Exposed backbone, greasy side chains and a positive charge sit close together at this site, so a binder has to satisfy hydrogen-bonding groups while also covering nonpolar surface, much of it on loops. The target is a metal-binding protein, and the binder is a nanobody. Nothing here has been tested at the bench: the structures and all effects on binding are a model's predictions.

Target sequence: MSKLPHIKKPCRDCPFRKDTLKGWLGEERMTEILAADSFVCHKKTYMQCAGHMLINDAANGFVRLAGRLGIELDLSGKEHVFESRDACIAHHKH

Starting nanobody: QVQLVESGGGVVQPGRSLRLSCAASGFTFSNYQVGWYRQAPGKQRELVARINSSGSTTNYADSVKGRFTISRDNSKNTMYLQMNSLKPEDTAVYYCAADGSYRPSYYYFYWGQGTQVTVSS

In silico complex, binder last:
């Protein structure tokens, strides 16, 4: 199977991590980011972000593409990511 | 190449003022939300103030409301933090940061190296 261009676990400073800076990006910006179909890694801009895929799951277009192609994403670190979009947005609000 | 360079930090007595500047280069500053963050010894980094790309919306940490004012001058690619009535608990390294995107699925964020602010008698 071909590999897809994605990160396998959330980066240290990933905005989707529960331990990320409170109030960092703000409600409006984070809402836009979470509504995006996919999201690239801010450090390796040629690769898809693991955090976005973990929090959005099937709502992420890259996750759906991998499913259609039969490709395993091998994601890890879900325990570090917010359980819901609303929790993530609330964390960035203040 | 992208740069954010903080300046204006220093050692001041309580009750005095400082003005921090963050000079940006290597990207279209007027398209970016920018903000000031600080980290005191032994504490987590925290938001101080954030200002949207046009400057029309600002957000402040409760601990600085009424004392600090964030502003930006898009013609000079510079963001400012006016810090009045400084207290010892404002002692921290202050970082500027910028975030923006051409599209929702492509975002960039950049951090400066920080400038030390020390408020002591």
């Amino acid at each position: 199977m071909s590999k897809l261009p994605h990160i396998k676990k959330p980066c240290r400073d990933c905005p989707f991590r529960k331990d990320t800076l409170k109030g960092w990006l703000g409600e409006e910006r984070m809402t836009e980011i979470l509504a995006a179909d996919s999201f690239v890694c801010h450090k390796k801009t040629y690769m898809q972000c693991a955090g976005h895929m973990l929090i959005n799951d099937a709502a992420n277009g890259f996750v759906r593409l991998a499913g259609r192609l039969g490709i395993e994403l091998d994601l890890s670190g879900k325990e570090h990511v917010f359980e819901s979009r609303d929790a993530c947005i609330a964390h960035h609000k203040h | 190449q992208v740069q954010l360079v903080e300046s204006g930090g220093g050692v001041v007595q309580p009750g005095r003022s400082l003005r921090l500047s963050c000079a940006a280069s290597g990207f279209t500053f007027s398209n970016y939300q920018v903000g000031w963050y600080r980290q005191a010894p032994g504490k987590q980094r925290e938001l101080v103030a954030r200002i949207n790309s046009s400057g029309s919306t600002t957000n402040y940490a409760d601990s600085v409301k009424g004392r600090f004012t964030i502003s930006r001058d898009n013609s000079k690619n510079t963001m400012y933090l006016q810090m009045n009535s400084l207290k010892p608990e404002d002692t921290a390294v202050y970082y500027c940061a910028a975030d923006g995107s051409y599209r929702p699925s492509y975002y960039y964020f950049y951090w400066g190296q920080g400038t030390q602010v020390t408020v002591s008698s």

Numbering runs sequentially along each chain and follows no antibody scheme. Every swap is in the nanobody, and each mutant is made from and compared with the incumbent, the best design so far.

## Mutant 1

Q: What happens on changing glutamine 33 to phenylalanine in CDR1?

A: Predicted affinity falls. Gln33 hydrogen-bonds to the backbone of target Leu25, which a phenyl ring cannot do. That loss is a plausible cause, though the mutant has no reliable modelled placement.

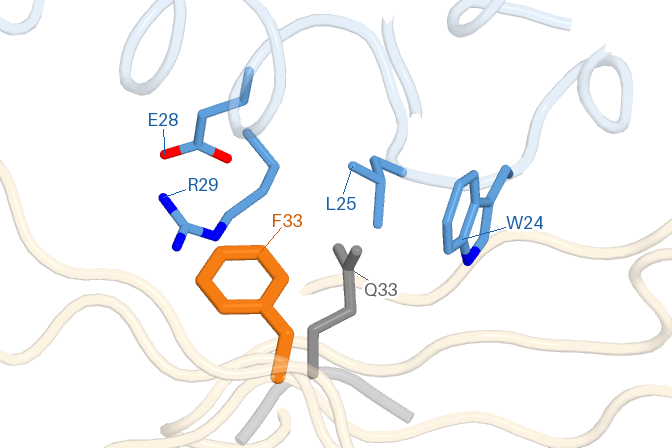
Glutamine 33 to phenylalanine, with the old side chain gray, the new one orange, and target Trp24, Leu25, Glu28 and Arg29 blue. In every panel, a dashed line is a polar contact in that particular model; the discussion ignores those that don't recur across predictions.

## Mutant 2

Q: How does arginine 50 to glutamine in CDR2 fare alongside proline 104 to methionine in CDR3?

A: The pair is expected to hurt. Arg50 hydrogen-bonds to the backbone of target Gly23 and lies against target Leu25, while Pro104 rests on target Ala36. Glutamine has less reach and methionine loosens the loop, but the new contacts are too uncertain to implicate either.

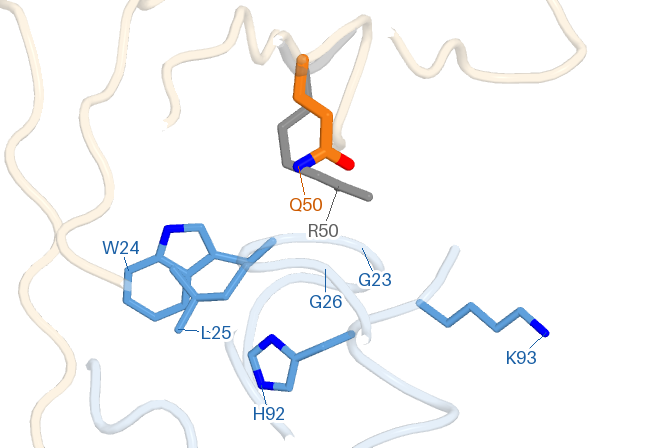
Arginine 50 to glutamine, overlaid on the incumbent's pose near target Gly23, Trp24 and Leu25.

## Mutant 3

Q: What of arginine 50 to serine with phenylalanine 109 to methionine in CDR3?

A: This is a poorer predicted binder, with no settled position on the target. Serine is probably too short for arginine's bond to target Gly23, and methionine lacks the flat ring that Phe109 sets against target Trp24 and His42.

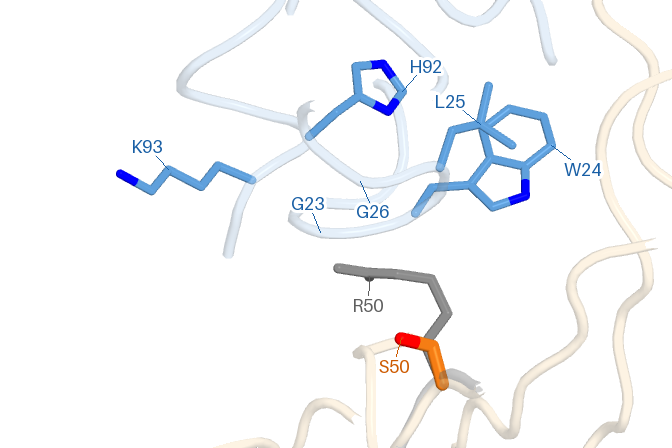
Arginine 50 to serine, overlaid on the incumbent's pose beside target Gly23, Leu25 and Gly26.

## Mutant 4

Q: What follows from arginine 50 to glycine plus serine 105 to threonine in CDR3?

A: The modelled interface deteriorates, and its geometry becomes uncertain. Glycine removes the side chain that reaches target Gly23 and Leu25. Ser105 bonds backbone to backbone with target Val40, which threonine could also do in principle, although its branch may crowd the loop.

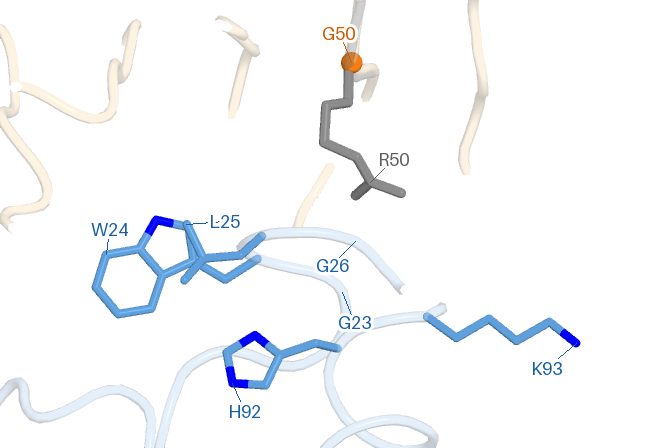
Arginine 50 to glycine, overlaid on the incumbent's pose with target Gly23 through Gly26.

## Mutant 5

Q: Does glutamine 33 to leucine, with glycine 100 to glutamate in CDR3, help or hurt?

A: Together they are predicted to be harmful. Leucine, like phenylalanine, cannot replace the hydrogen bond from Gln33 to target Leu25. Gly100 only grazes target Arg29; glutamate might pair with that charge, but no dependable structure supports the idea.

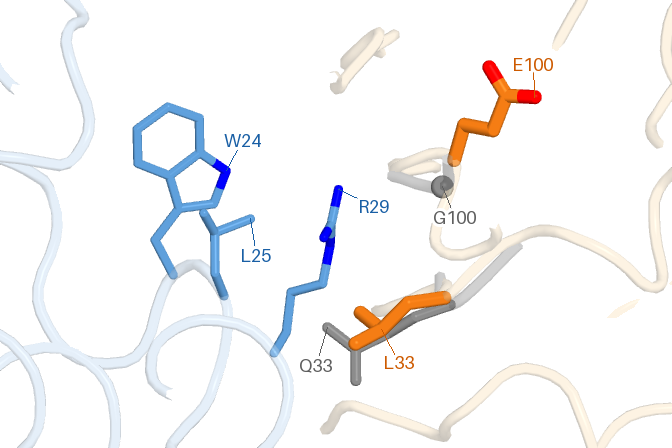
Glutamine 33 to leucine and glycine 100 to glutamate, with target Trp24, Leu25 and Arg29.

## Mutant 6

Q: What is the effect of aspartate 99 to tyrosine in CDR3?

A: Predicted affinity drops. Asp99 forms a salt bridge with target Arg29 and touches target Leu25. The tyrosine cannot be placed with confidence, but a bulky neutral ring gives up the charge pairing, a likely reason for the decline.

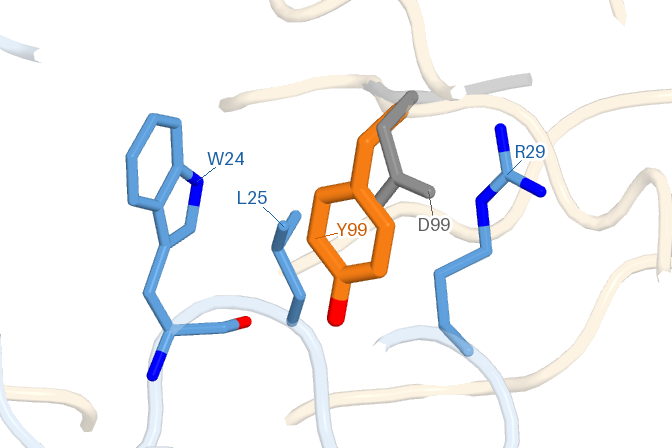
Aspartate 99 to tyrosine, overlaid on the incumbent's pose near target Trp24, Leu25 and Arg29.

## Mutant 7

Q: How do aspartate 99 to serine and phenylalanine 109 to methionine perform together?

A: They make a poorer predicted binder. Serine forfeits the salt bridge to target Arg29, and methionine removes the aromatic face next to target Trp24 and His42. Either loss could matter, and how the mutant would sit is unclear.

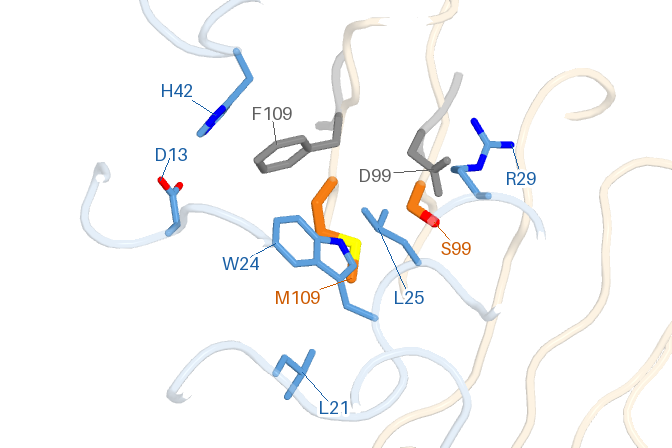
Phenylalanine 109 to methionine and aspartate 99 to serine, with target Trp24, Leu25, Arg29 and His42.

## Mutant 8

Q: What comes of serine 101 to glycine and tyrosine 107 to aspartate, both in CDR3?

A: These swaps are expected to hurt. Ser101 only brushes target Arg29, whereas Tyr107 leans on target Arg29 and Phe39. No convincing complex emerges, but a small charged group seems ill suited to replace a ring beside nonpolar surface.

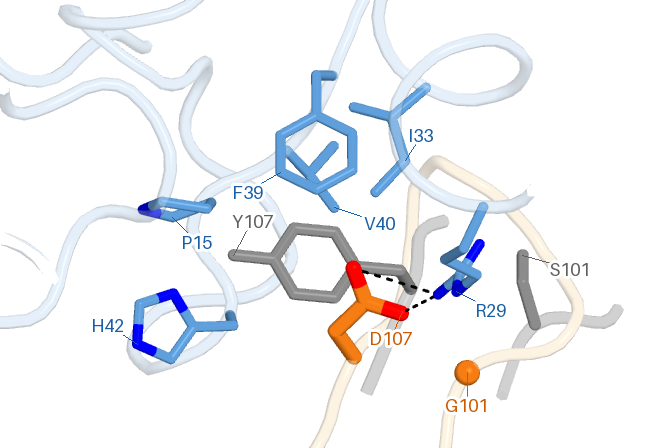
Tyrosine 107 to aspartate and serine 101 to glycine, with target Pro15, Arg29, Ile33 and Phe39.

## Mutant 9

Q: What does tyrosine 107 to phenylalanine do?

A: Predicted affinity rises, and this mutant becomes the incumbent. Where tyrosine meets target Arg29 and Phe39, phenylalanine nestles among target Pro15, Trp24, Leu25, Phe39 and His42. Shedding the hydroxyl probably lets the ring enter this largely nonpolar pocket without burying a polar group.

New hydrogen bonds join binder Arg50 to the target's Trp24 backbone, binder Ser105 to the target's Ser38 backbone, and the binder's Tyr106 backbone to target Arg29. Binder Phe109 loses touch with target His42, as does framework Trp111 with target Trp24.

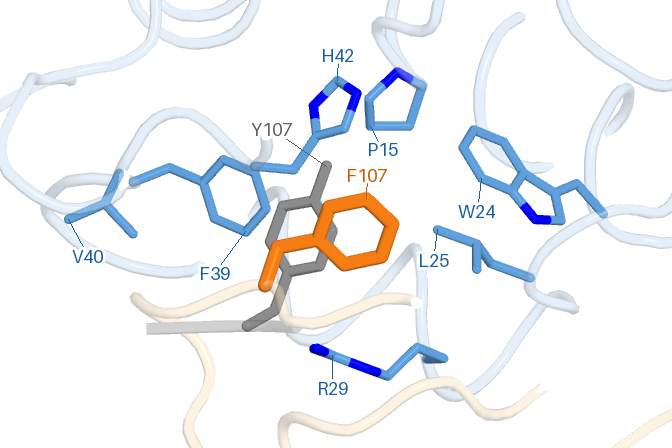
Tyrosine 107 to phenylalanine, with target Pro15, Trp24, Leu25, Phe39 and His42.

## Mutant 10

Q: Where do serine 105 to tryptophan and phenylalanine 109 to isoleucine leave the design?

A: The modelled interface deteriorates sharply, leaving no trustworthy arrangement. The small Ser105 side chain bonds to the backbone of target Ser38, where tryptophan may not fit. Isoleucine may also cover target Trp24 and Leu25 less well than Phe109 does.

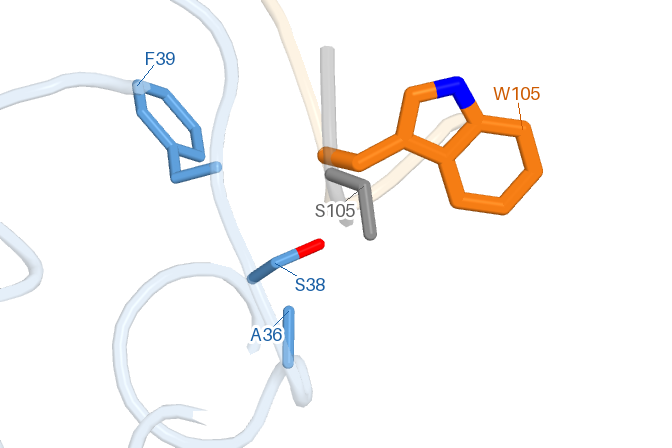
Serine 105 to tryptophan, with target Ala36, Ser38 and Phe39.

## Mutant 11

Q: What results from serine 105 to alanine with phenylalanine 107 to tryptophan?

A: The pair is predicted to be helpful, and both swaps pass into the new incumbent. Trp107 keeps phenylalanine's pocket contacts and adds target Ile33, suggesting that the larger ring fills the space better, though it is not tried alone. Ala105 retains the backbone bond to target Val40 but has no hydroxyl for target Ser38. The hydrogen bonds from binder Arg50 to target Trp24 and from binder Tyr106 to target Arg29 also go.

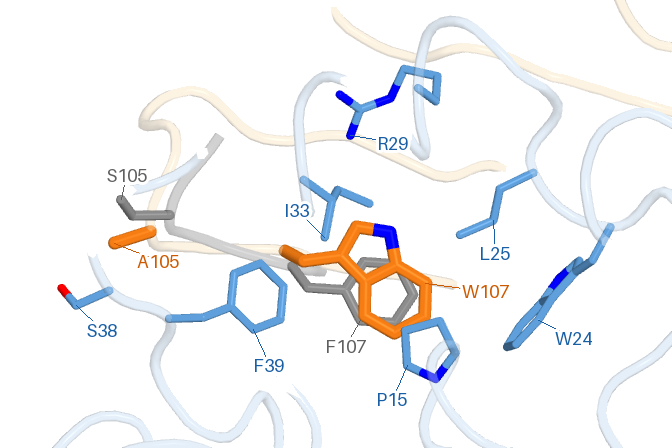
Phenylalanine 107 to tryptophan and serine 105 to alanine, with target Pro15, Trp24, Ile33, Ser38 and Phe39.

## Mutant 12

Q: How does tryptophan 107 to tyrosine fare with phenylalanine 109 to tyrosine?

A: Predicted affinity falls steeply. In the incumbent, Trp107 fills the pocket and Phe109 covers target Trp24 and Leu25. The new rings cannot be located reliably, but both bring hydroxyls toward greasy surface, and tyrosine has already ranked below phenylalanine at 107.

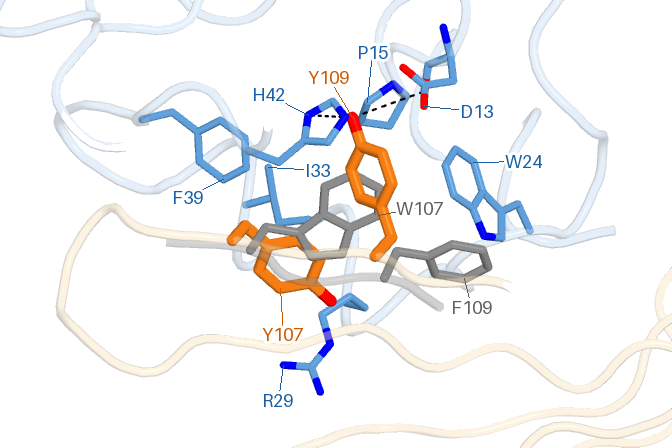
Tryptophan 107 to tyrosine and phenylalanine 109 to tyrosine, with target Pro15, Trp24, Phe39 and His42.

## Mutant 13

Q: What about arginine 50 to histidine with tyrosine 106 to isoleucine in CDR3?

A: This is a far poorer predicted binder, with no clear way of docking. Histidine probably cannot span the distance to the backbone of target Gly23 as arginine does. Isoleucine also replaces the ring lying against target Val40, so the blame cannot be apportioned.

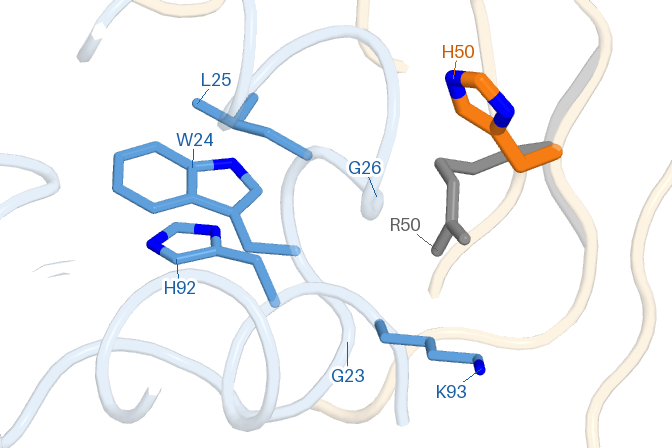
Arginine 50 to histidine, overlaid on the incumbent's pose near target Gly23, Trp24 and Leu25.

## Mutant 14

Q: What happens with alanine 105 to serine and tyrosine 106 to arginine?

A: The modelled interface improves, making this the incumbent. Arg106 maintains the contact with target Val40 and extends to target Thr45, perhaps because its long, flexible chain can follow the surface. Ser105 keeps the backbone bond to target Val40 without regaining the one to target Ser38. Nearby, binder Ser101 gains a hydrogen bond to target Arg29. The credit belongs to the pair.

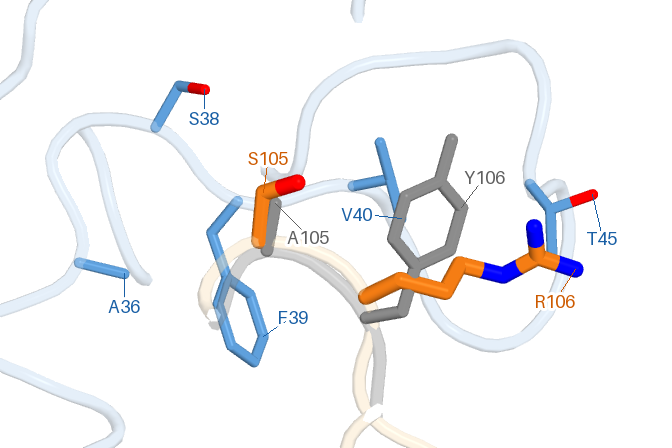
Alanine 105 to serine and tyrosine 106 to arginine, with target Ser38, Val40 and Thr45.

## Mutant 15

Q: Do aspartate 99 to glutamine and proline 104 to isoleucine help or hurt?

A: They are expected to hurt badly. Glutamine is polar but lacks the charge that Asp99 pairs with target Arg29. Pro104 merely skims target Ala36 and Phe39, though it may shape the loop. The mutant's own contacts remain unresolved.

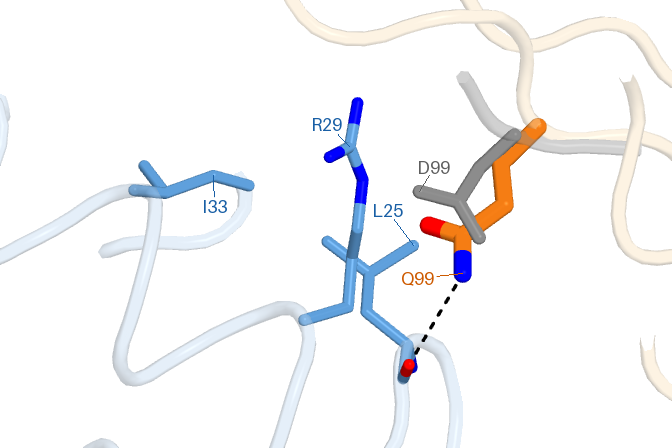
Aspartate 99 to glutamine, with target Leu25, Arg29 and Ile33.

## Mutant 16

Q: What is the outcome of proline 104 to tyrosine plus phenylalanine 109 to valine?

A: Predicted affinity plunges. Val109 still touches target Trp24 but no longer reaches target Leu25, and Tyr104 trades proline's glancing contacts for no lasting partner. Target Arg29 gains a hydrogen bond with the backbone of binder Asp99 but loses its contact with binder Gln33 and its bond to binder Ser101. Thinner nonpolar coverage and a shifted loop may both contribute.

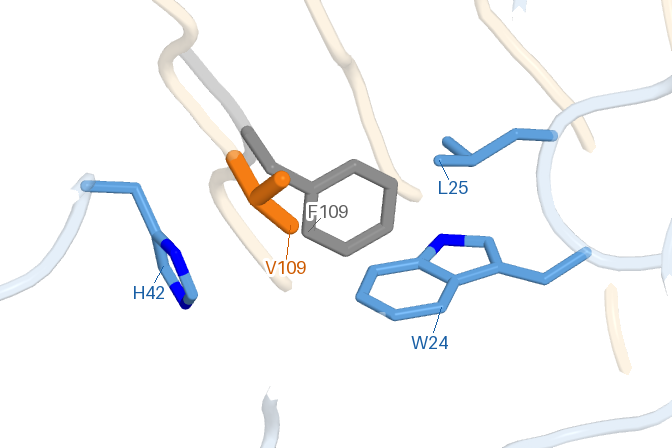
Phenylalanine 109 to valine, with target Trp24, Leu25 and His42.

## Mutant 17

Q: How does the design respond to serine 101 to leucine and proline 104 to methionine?

A: The swaps are predicted to be harmless but bring no clear gain, so the incumbent stays. Leu101 exchanges serine's hydrogen bond to target Arg29 for close contact with target Arg29, Glu32 and Ile33, while Met104 stays peripheral, like proline. Target Arg29 leaves binder Gln33 and engages binder Asp99 more fully. The gains and losses may simply cancel.

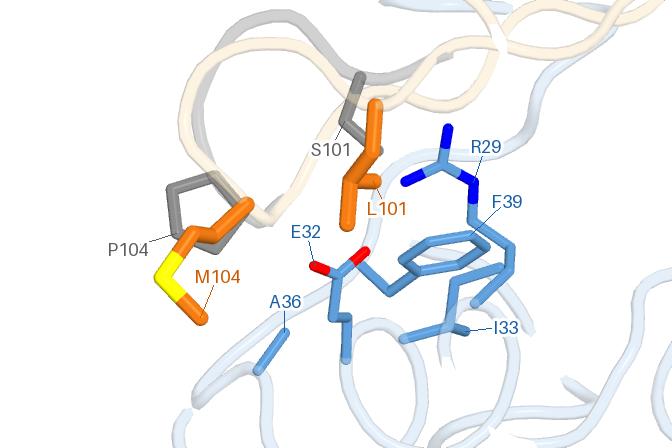
Serine 101 to leucine and proline 104 to methionine, with target Arg29, Glu32, Ile33 and Ala36.

## Mutant 18

Q: What does aspartate 99 to glutamate do?

A: It is predicted to be very harmful, and no credible bound arrangement remains. The charge is preserved, so charge alone cannot explain aspartate's advantage. Its shorter side chain probably fits against target Leu25 while holding the carboxylate at a suitable distance from target Arg29.

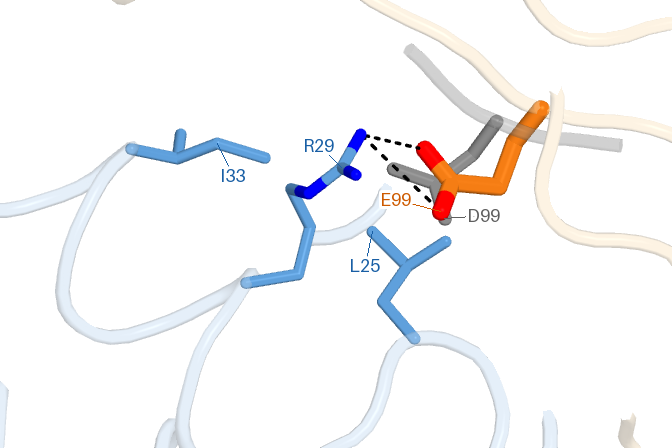
Aspartate 99 to glutamate, with target Leu25, Arg29 and Ile33.

## Mutant 19

Q: What follows from arginine 50 to tyrosine and phenylalanine 109 to tryptophan?

A: The modelled interface deteriorates greatly. Arg50 bonds to the backbone of target Gly23 and runs along target Leu25 and Gly26, a path a rigid ring may not follow. Tryptophan could be too large where Phe109 meets target Trp24 and Leu25. Without a firm placement, both explanations are tentative.

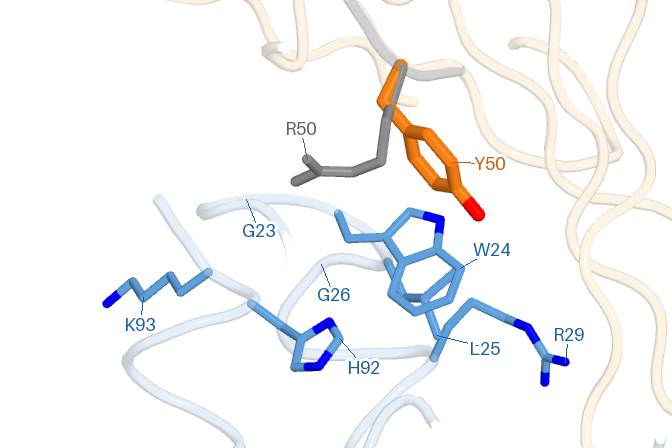
Arginine 50 to tyrosine, overlaid on the incumbent's pose with target Gly23, Leu25, Gly26 and Arg29.

## The overall best design

Mutant 14 ranks highest: QVQLVESGGGVVQPGRSLRLSCAASGFTFSNYQVGWYRQAPGKQRELVARINSSGSTTNYADSVKGRFTISRDNSKNTMYLQMNSLKPEDTAVYYCAADGSYRPSRWYFYWGQGTQVTVSS

It differs from the start by tyrosine 106 to arginine and tyrosine 107 to tryptophan, position 105 having returned to serine. It is a far better predicted binder than the start, and its interface is modelled with moderate confidence.

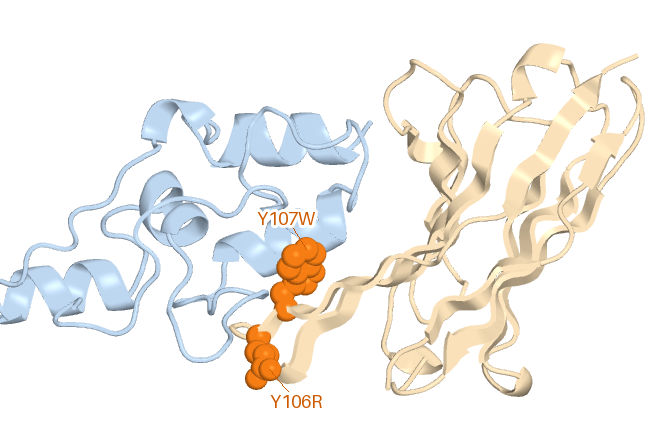
The whole final complex, with the target pale blue, the binder pale orange and the side chains that differ from the start as orange spheres.

## What this target wants

The predictions favor a large, mostly nonpolar ring at binder position 107, in the pocket formed by target Pro15, Trp24, Leu25, Ile33, Phe39 and His42. Phenylalanine outranks tyrosine there, and tryptophan features in the best design. Beside it, that design has a small residue at 105, whose backbone bonds to target Val40, and arginine at 106, reaching target Thr45.

Along the target's Gly23 to Arg29 stretch, the predictions favor binder Gln33 and Arg50 for hydrogen bonds to exposed backbone, Asp99 for a short-reach salt bridge, and Phe109 for aromatic cover. Single swaps support the choices at 33 and 99, whereas the evidence at 50 and 109 comes only from pairs. Framework Tyr37, Leu47 and Trp111 also meet the target's Leu21 to Trp24 loop but are never varied. Binder positions 101 and 104 look more forgiving, at least of leucine and methionine together.

On these predictions, the things to avoid are nonpolar side chains at 33, shorter or ring-bearing ones at 50, a hydroxyl or negative charge at 107, departures from phenylalanine at 109, and replacing Asp99, even with glutamate.